# Side-chain changes in a nanobody against a VOC family protein

The target is a VOC family protein from Streptomycetaceae: MPPSIGSIDQLGYVVKDVEAAMRHWTTNLGVGPFFYFPQAAVGRTFYLGEPTDARIAVGIAQAGDVQIELIQQLNPQAPSAYRDFLEERGEGLHHVGHFVTGEGDDTYDAFLARFAEADVEPYHHGDSGPGSRFAYLPTEEHGGTVVEVIETAQWGGFFDAIRAAAAGWDGSDPVREITVP

The starting nanobody, numbered sequentially rather than by an antibody scheme: DVQLVESGGGLVQPGGSLRLSCAASGFPFYVFAMGWFRQAPGKEREFIGAISNDGGKTYYAVSEKGRFTISRDNSKNTLYLQMNSLRPEDTAVYYCAASLGTTSVSRGVKYFYWGQGTLVTVSS

The predicted pose of the binder on its target:
Amino acid sequence: MPPSIGSIDQLGYVVKDVEAAMRHWTTNLGVGPFFYFPQAAVGRTFYLGEPTDARIAVGIAQAGDVQIELIQQLNPQAPSAYRDFLEERGEGLHHVGHFVTGEGDDTYDAFLARFAEADVEPYHHGDSGPGSRFAYLPTEEHGGTVVEVIETAQWGGFFDAIRAAAAGWDGSDPVREITVP
Amino acid sequence: DVQLVESGGGLVQPGGSLRLSCAASGFPFYVFAMGWFRQAPGKEREFIGAISNDGGKTYYAVSEKGRFTISRDNSKNTLYLQMNSLRPEDTAVYYCAASLGTTSVSRGVKYFYWGQGTLVTVSS
Repeated sequence: MPPSIGSIDQLGYVVKDVEAAMRHWTTNLGVGPFFYFPQAAVGRTFYLGEPTDARIAVGIAQAGDVQIELIQQLNPQAPSAYRDFLEERGEGLHHVGHFVTGEGDDTYDAFLARFAEADVEPYHHGDSGPGSRFAYLPTEEHGGTVVEVIETAQWGGFFDAIRAAAAGWDGSDPVREITVP
Repeated sequence: DVQLVESGGGLVQPGGSLRLSCAASGFPFYVFAMGWFRQAPGKEREFIGAISNDGGKTYYAVSEKGRFTISRDNSKNTLYLQMNSLRPEDTAVYYCAASLGTTSVSRGVKYFYWGQGTLVTVSS
């Protein structure tokens, strides 16, 4: 069987100024509220097989059935998918993401194993603790995009909460900052 | 699956103290602001107070008048309510709840997850 990316659950953008981007999405596009991490939780991150100190600010909101993720790299010298994208393409849509369900063959490891059989391996991967792994696949041929697989065991409750916050949102309190120690 | 489980309730005499706990799982606890609520029979649910995700800010409803203290231990995924100088009018089911917000903790924020409650009875 050829590998499948499954559902597209997230659109991930690399931007130069995440606060300005969130203002655009909430004010001009009616997408919100955004949950904003000025510095995302530190985990292990690997780029081309080597550890990297890439640090990011992240804004996340729900648009219908799709999560919008806005990513700003805070230390531009650190190797990462985000640095490469910004240098080569500027700001824009970096990836489409699939949230694994953890049921049947829809697991993080099974997803990556199917793509590995097709000789497609991650160029950037990491986590922010147990059950939070993610990986970027280099799938941009023919105007395609990076495909991301995202483990949801740790963060699923957060994703459900942002979905609930978006339902019937009236535009109030559009950016909700979360400071992580 | 998100779970909030309160414990520590029970029978206490007026003037006594109780410490309630709320164990959390199914979300990254350190991301969520937490609140305590109570509901006496036949009454509306009443906000007691809230604590920011990192524990650095707390807010208390005026009705408790300094008798209650909210704290959290993010390493144990646990929220606490210390109740002192208990009175018969404190008799209620006590609930913990989880919210996402910017930097403020208040009664006006939306709470997305709720526990099942623990009963506190203050009686002679």

Every structure and binding outcome here is computed rather than measured.

1. Binder Pro28, in CDR1, rests against target Gln154, Trp155 and Phe158. Would you call p.Pro28Gly a gain or a loss for binding? A loss, by prediction. No reliable binding position emerges. Glycine gives up both the ring's surface and its restraint on the backbone, and either could matter.

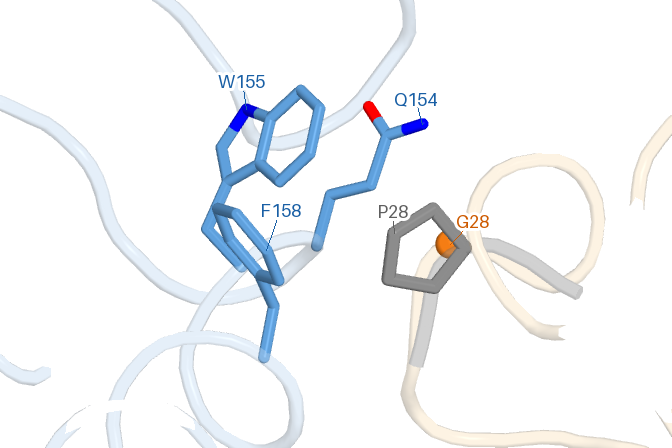
The p.Pro28Gly change beside target Gln154, Trp155 and Phe158, with the old side chain gray, the new one orange and target residues blue. Here and below, any dashes link polar atoms that lie close in one sampled model; the text goes by what most predictions agree on, which may be fewer bonds.

2. The same proline, with the same contacts, gives way to an amide in p.Pro28Asn. Is predicted affinity enhanced over the starting design? No, diminished. The placement is again uncertain, and a polar amide is probably a poor substitute for a ring lying against aromatic side chains.

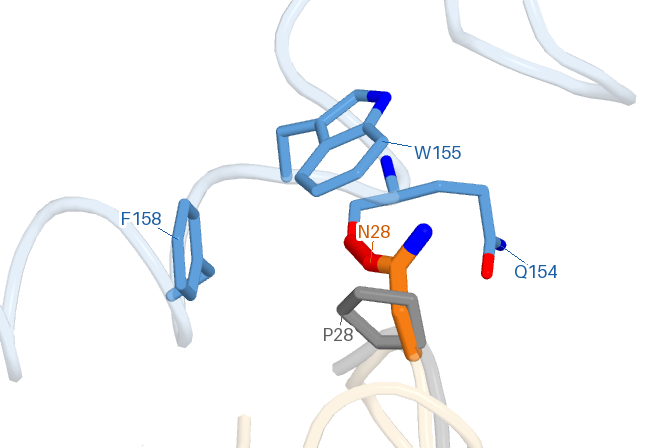
The p.Pro28Asn change beside target Gln154, Trp155 and Phe158.

3. In CDR3, binder Tyr113 lies against Gly157 in a target helix and hydrogen-bonds to its backbone. Would p.Tyr113Arg hurt the binder's grip? Yes, it is expected to weaken binding. The complex is too uncertain to interpret, but a flat ring plausibly covers the exposed backbone at a glycine better than a flexible, charged chain does.

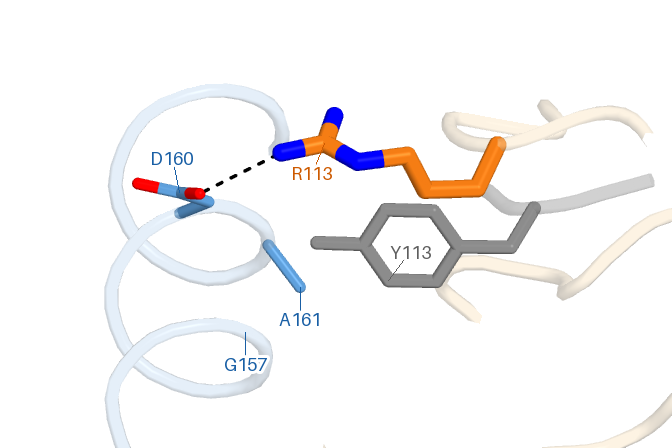
The p.Tyr113Arg change with target Gly157, Asp160 and Ala161.

4. Binder Tyr30, in CDR1, touches Val180 in a target loop. Assume p.Tyr30Arg is introduced: is binding predicted to drop? Yes, it is. This candidate has no dependable pose. Valine offers a nonpolar surface, which may suit a ring better than a charged group.

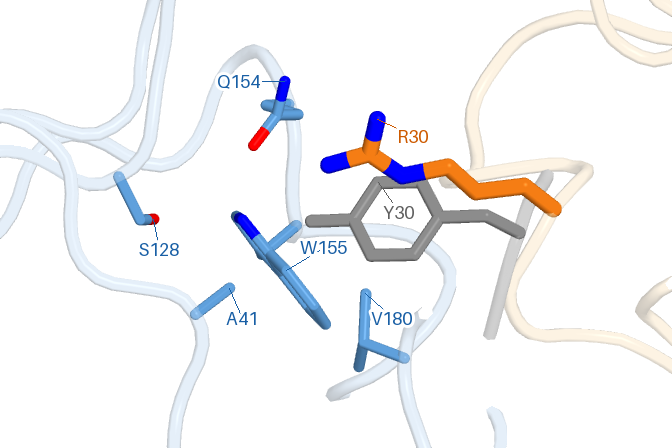
The p.Tyr30Arg change near target Ala41, Trp155 and Val180.

5. Binder Thr102, in CDR3, only grazes target Glu177. Does p.Thr102Ser undermine what the starting design does well? No, predicted binding keeps pace. The binder shifts and serine brushes target Ala153 and Gln154. Binder Phe32 and Leu100 leave target Ala161, while binder Phe112 leaves target Ala164. The threonine methyl seems to matter little, and the change is not kept.

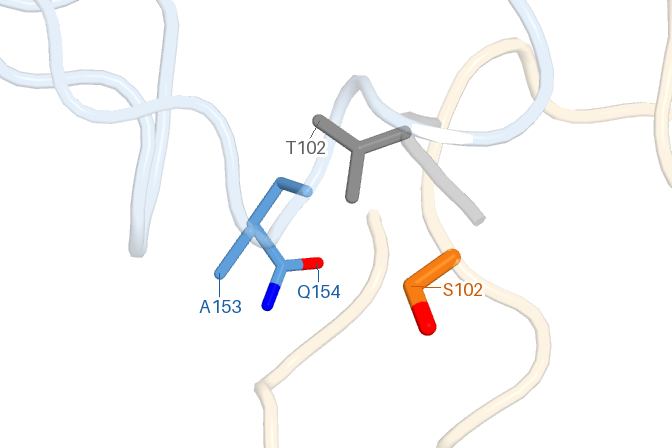
The p.Thr102Ser change near target Ala153 and Gln154, with the old binder laid onto the new pose.

6. With p.Tyr113Phe, the binder ring on target Gly157 sheds the hydroxyl that can bond to that backbone. Gain or loss, in your view? Seemingly a gain in predicted binding, and this becomes the best design so far. The hydrogen bond goes, but the ring meets target Ala161 as well as Gly157. Nonpolar contact apparently compensates here.

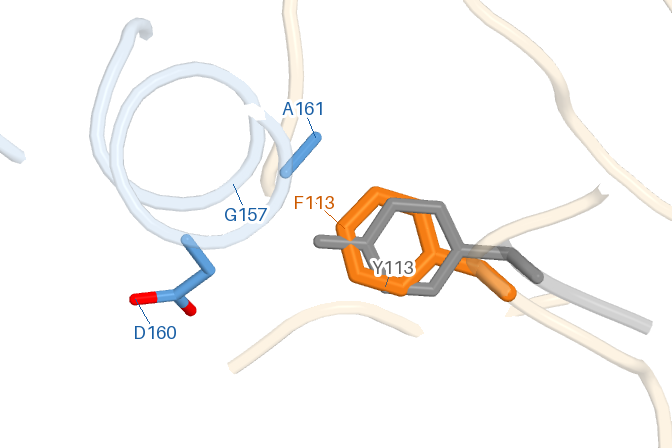
The p.Tyr113Phe change with target Gly157, Asp160 and Ala161.

7. Keeping Phe113, we return to binder Tyr30, which meets target Val180 in the starting design. Does p.Tyr30Gln enhance computed affinity? No, it greatly diminishes it. The binder cannot be placed with confidence. Since neutral glutamine and charged arginine both fall short, the missing aromatic ring is a likelier cause than charge alone.

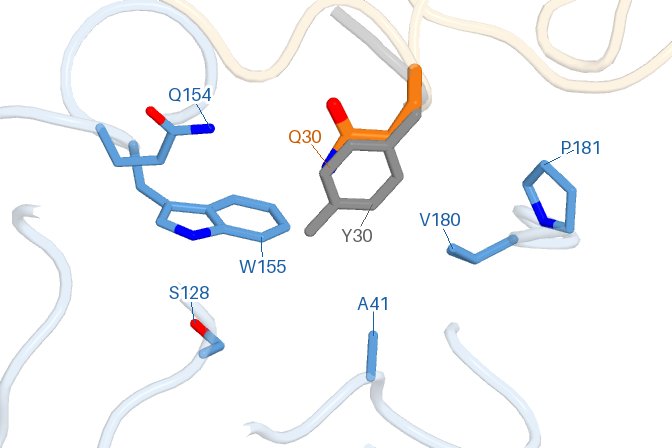
The p.Tyr30Gln change near target Ala41, Val180 and Pro181.

8. Binder Phe112, in CDR3, covers target Ala161, Ala164 and Ala165. Would p.Phe112Asp hurt the grip? No, it is predicted to improve it greatly, and Asp112 joins Phe113 in the best design so far. Aspartate touches only target Ala161, so the contacts do not explain the gain. Perhaps this position is exposed enough to prefer a side chain that water solvates well.

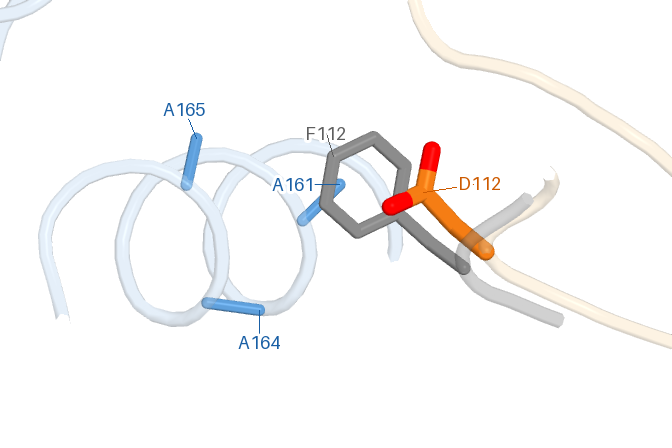
The p.Phe112Asp change beside target Ala161, Ala164 and Ala165.

9. In CDR1, binder Gly26 shares a backbone hydrogen bond with target Gly157, which binder Phe27 also touches. In CDR2, binder Asn53 bonds to the backbone of target Thr179. Assume p.Gly26Thr, p.Phe27Gln and p.Asn53Ser arrive together: is binding predicted to drop? Yes, sharply. Thr26 merely skims Gly157, Gln27 takes over the backbone bond and meets target Gln154, and Ser53 has no lasting partner. Binder Asp1, Val2 and Tyr30 gain contacts with target Asp160, Gly157 and Pro181, respectively. However, binder Pro28 loses target Gln154 and Phe158, and binder Tyr30 loses target Ala41. CDR1 may sit less well, though no single change can be blamed.

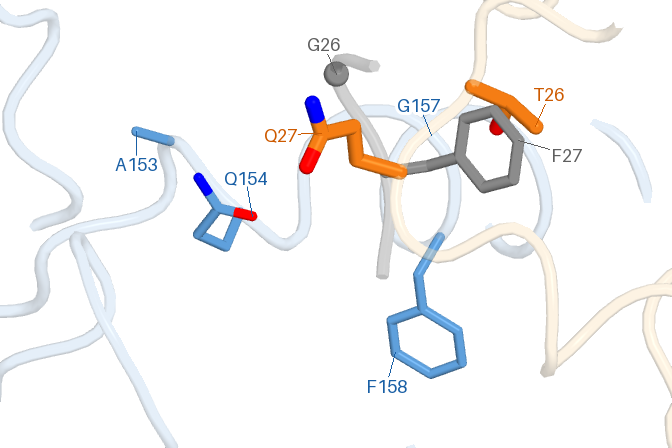
The p.Phe27Gln and p.Gly26Thr changes with target Ala153, Gln154, Gly157 and Phe158.

10. Binder Leu100, in CDR3, nestles against target Phe35, Phe158 and Ala161. Does p.Leu100Thr undermine the best design so far? Yes, predicted binding suffers severely. No trustworthy pose results. Threonine is shorter and partly polar, so it probably cannot fill this hydrophobic patch between strand and helix.

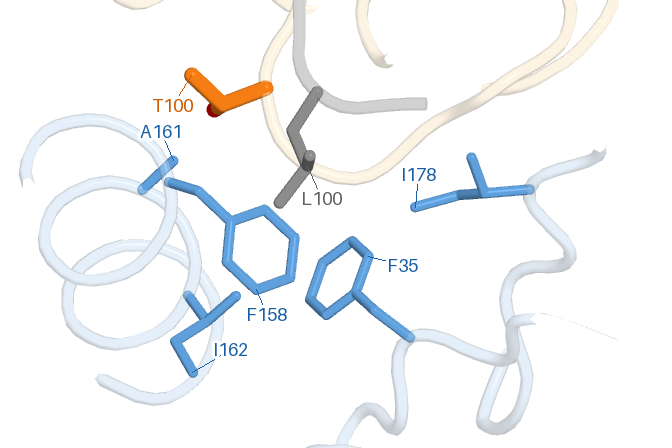
The p.Leu100Thr variant laid onto the earlier design's pose, near target Phe35, Phe158 and Ala161.

11. Binder Asn53 bonds to the backbone of target Thr179, and p.Asn53Gln lengthens its side chain by one carbon. Would you expect a gain or a loss? The prediction is a loss. Glutamine holds no steady contact. Elsewhere, binder Tyr30 gains target Pro181 and binder Pro28 loses target Gln154. The hydrogen bond appears to depend on reach as well as on having an amide.

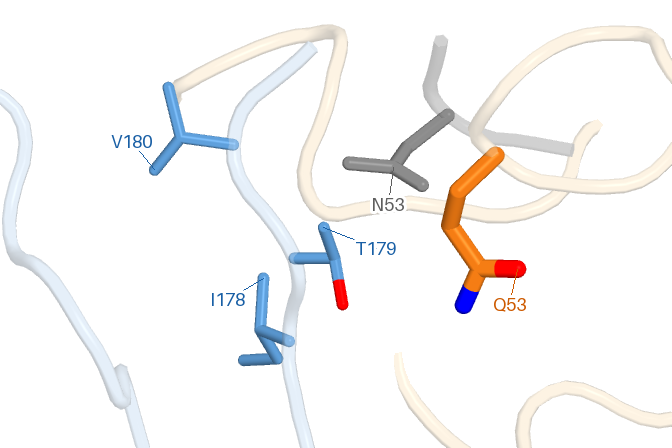
The p.Asn53Gln change beside target Ile178, Thr179 and Val180.

12. Binder Tyr30 now touches target Ala41 and Val180, binder Val31 sits among target Phe37, Trp155, Phe158 and Ile178, and binder Asp112 meets target Ala161. Does combining p.Tyr30His, p.Val31Thr and p.Asp112Leu enhance modelled affinity? No, it is much diminished. The new contacts cannot be assigned reliably. A hydroxyl in valine's hydrophobic surroundings could be costly, but so could either accompanying change.

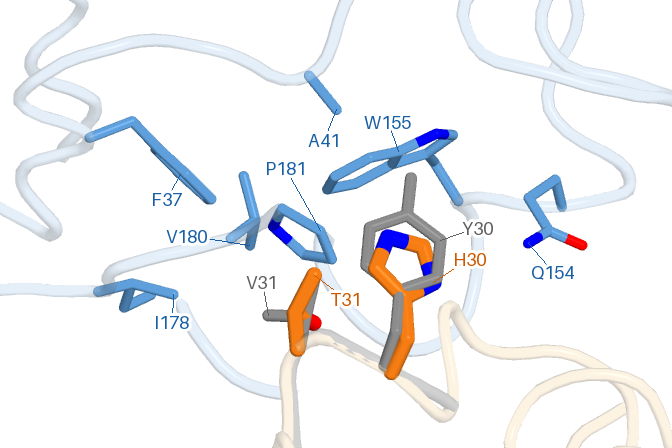
The p.Val31Thr and p.Tyr30His changes laid onto the earlier design's pose, near target Phe37, Ala41, Trp155, Ile178 and Val180.

13. Binder Gly108 and Val109, in CDR3, have no persistent target contact, while binder Phe113 lies on target Gly157 and Ala161. Would p.Gly108Glu, p.Val109Glu and p.Phe113Tyr together hurt the grip? No, they improve predicted binding, and all three are carried forward. Tyr113 lies on Gly157 and regains its hydrogen bond but gives up Ala161, while binder Pro28 loses target Gln154. Neither glutamate engages the target steadily. Because phenylalanine beat tyrosine earlier, the glutamates may help indirectly, but this candidate does not separate their effects from that of Tyr113.

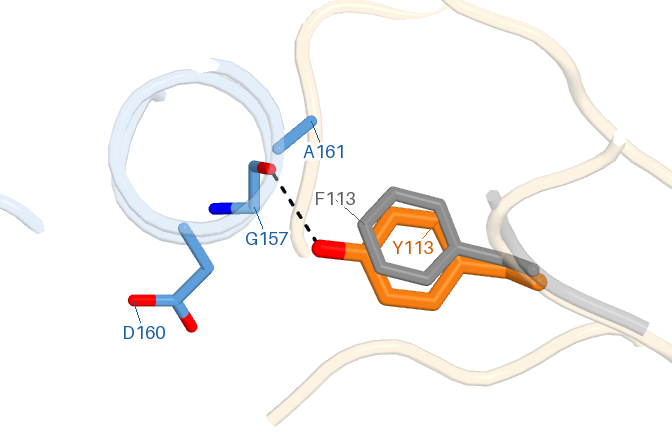
The p.Phe113Tyr change with target Gly157, Asp160 and Ala161.

14. Suppose p.Tyr113Leu replaces the restored binder tyrosine, which covers target Gly157 and bonds to its backbone. Is binding predicted to drop? Yes, steeply. Leucine hardly reaches Gly157, binder Tyr30 loses target Ala41, and binder Lys110 comes near target Arg176, another positive charge. As phenylalanine manages without the hydrogen bond, the lost ring is the likelier problem.

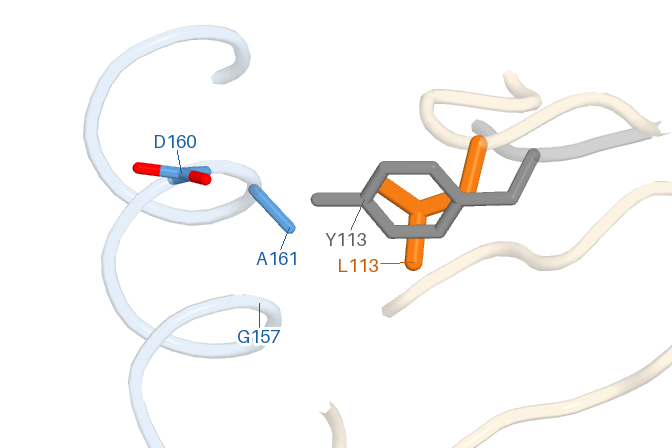
The p.Tyr113Leu change with target Gly157, Asp160 and Ala161.

15. Binder Pro28 now rests on target Trp155 and Phe158. Does p.Pro28Lys undermine the best design so far? Yes, modelled binding is far weaker. Lysine hydrogen-bonds to target Ser128 and Ser132, shares a backbone bond with target Gln154, and lies against that residue and Trp155. Yet the Phe158 contact disappears, and binder Val31 loses Trp155. The added polar bonds seemingly cannot replace proline's shape and nonpolar fit.

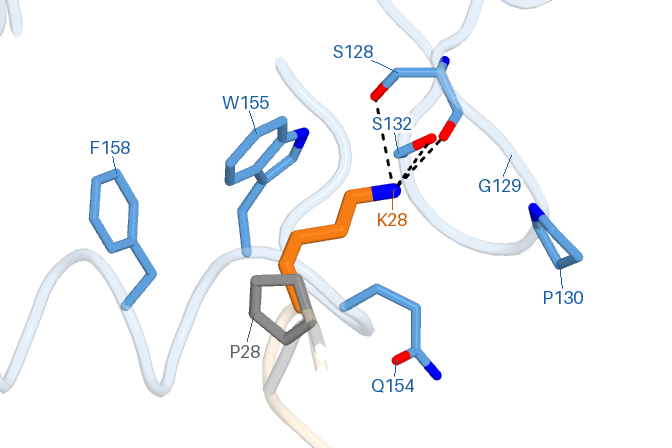
The p.Pro28Lys change among target Ser128, Ser132, Gln154, Trp155 and Phe158.

16. Binder Gly26 bonds to the backbone of target Gly157, binder Val31 contacts target Phe37, Trp155, Phe158 and Ile178, and binder Phe32 meets target Phe158 and Ala161. Are p.Gly26Asn, p.Val31Pro and p.Phe32Ile together a gain or a loss, would you say? A large loss in predicted binding. No convincing arrangement is found. Removing glycine and introducing proline may distort CDR1, and isoleucine lacks the aromatic face, but the separate effects are unknown.

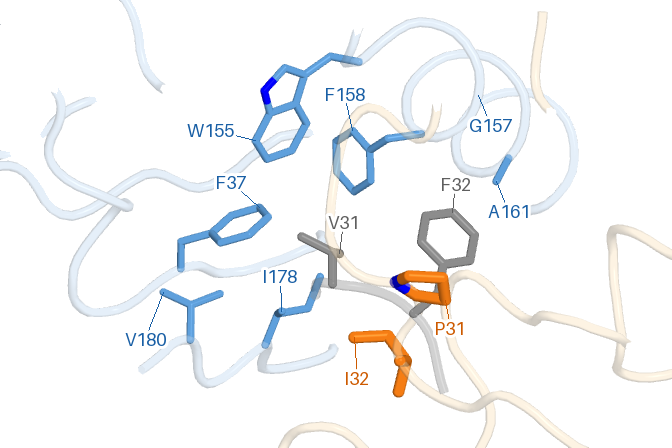
The p.Val31Pro and p.Phe32Ile changes laid onto the earlier design's pose, near target Phe37, Trp155, Phe158, Ala161 and Ile178.

The best design overall is candidate 13, which differs from the start by p.Gly108Glu, p.Val109Glu and p.Phe112Asp: DVQLVESGGGLVQPGGSLRLSCAASGFPFYVFAMGWFRQAPGKEREFIGAISNDGGKTYYAVSEKGRFTISRDNSKNTLYLQMNSLRPEDTAVYYCAASLGTTSVSREEKYDYWGQGTLVTVSS

Its interface is modelled with confidence, and its predicted binding is far better than that of the starting design.

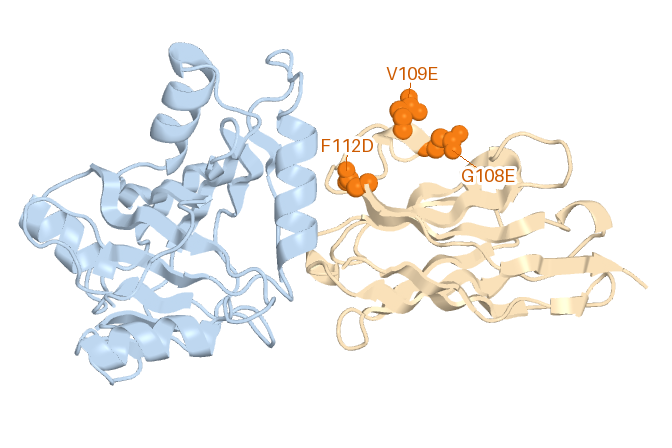
The whole final complex, with the target pale blue, the binder pale orange and side chains that differ from the start as orange spheres.

What, then, does this target want from a binder? The predictions favor nonpolar side chains against its Phe35, Phe37, Trp155 and Phe158, supplied by binder Pro28, Val31, Phe32 and Leu100. The case is clearest for Pro28 and Leu100, since the other two are changed only in combinations. They also favor tyrosine at binder position 30, beside target Ala41 and Val180, and the short amide of binder Asn53 for the backbone of target Thr179.

At target Gly157, where binder Gly26 and Phe27 also sit, the predictions favor an aromatic ring at binder position 113, either tyrosine or phenylalanine. They prefer aspartate to phenylalanine at binder position 112 and accept glutamates at 108 and 109, although none of these is a steady contact in the final complex. They disfavor trading the rings at 28, 30 or 113 for flexible or polar residues, shortening Leu100 to threonine, and adding hydrogen bonds at the expense of the hydrophobic fit.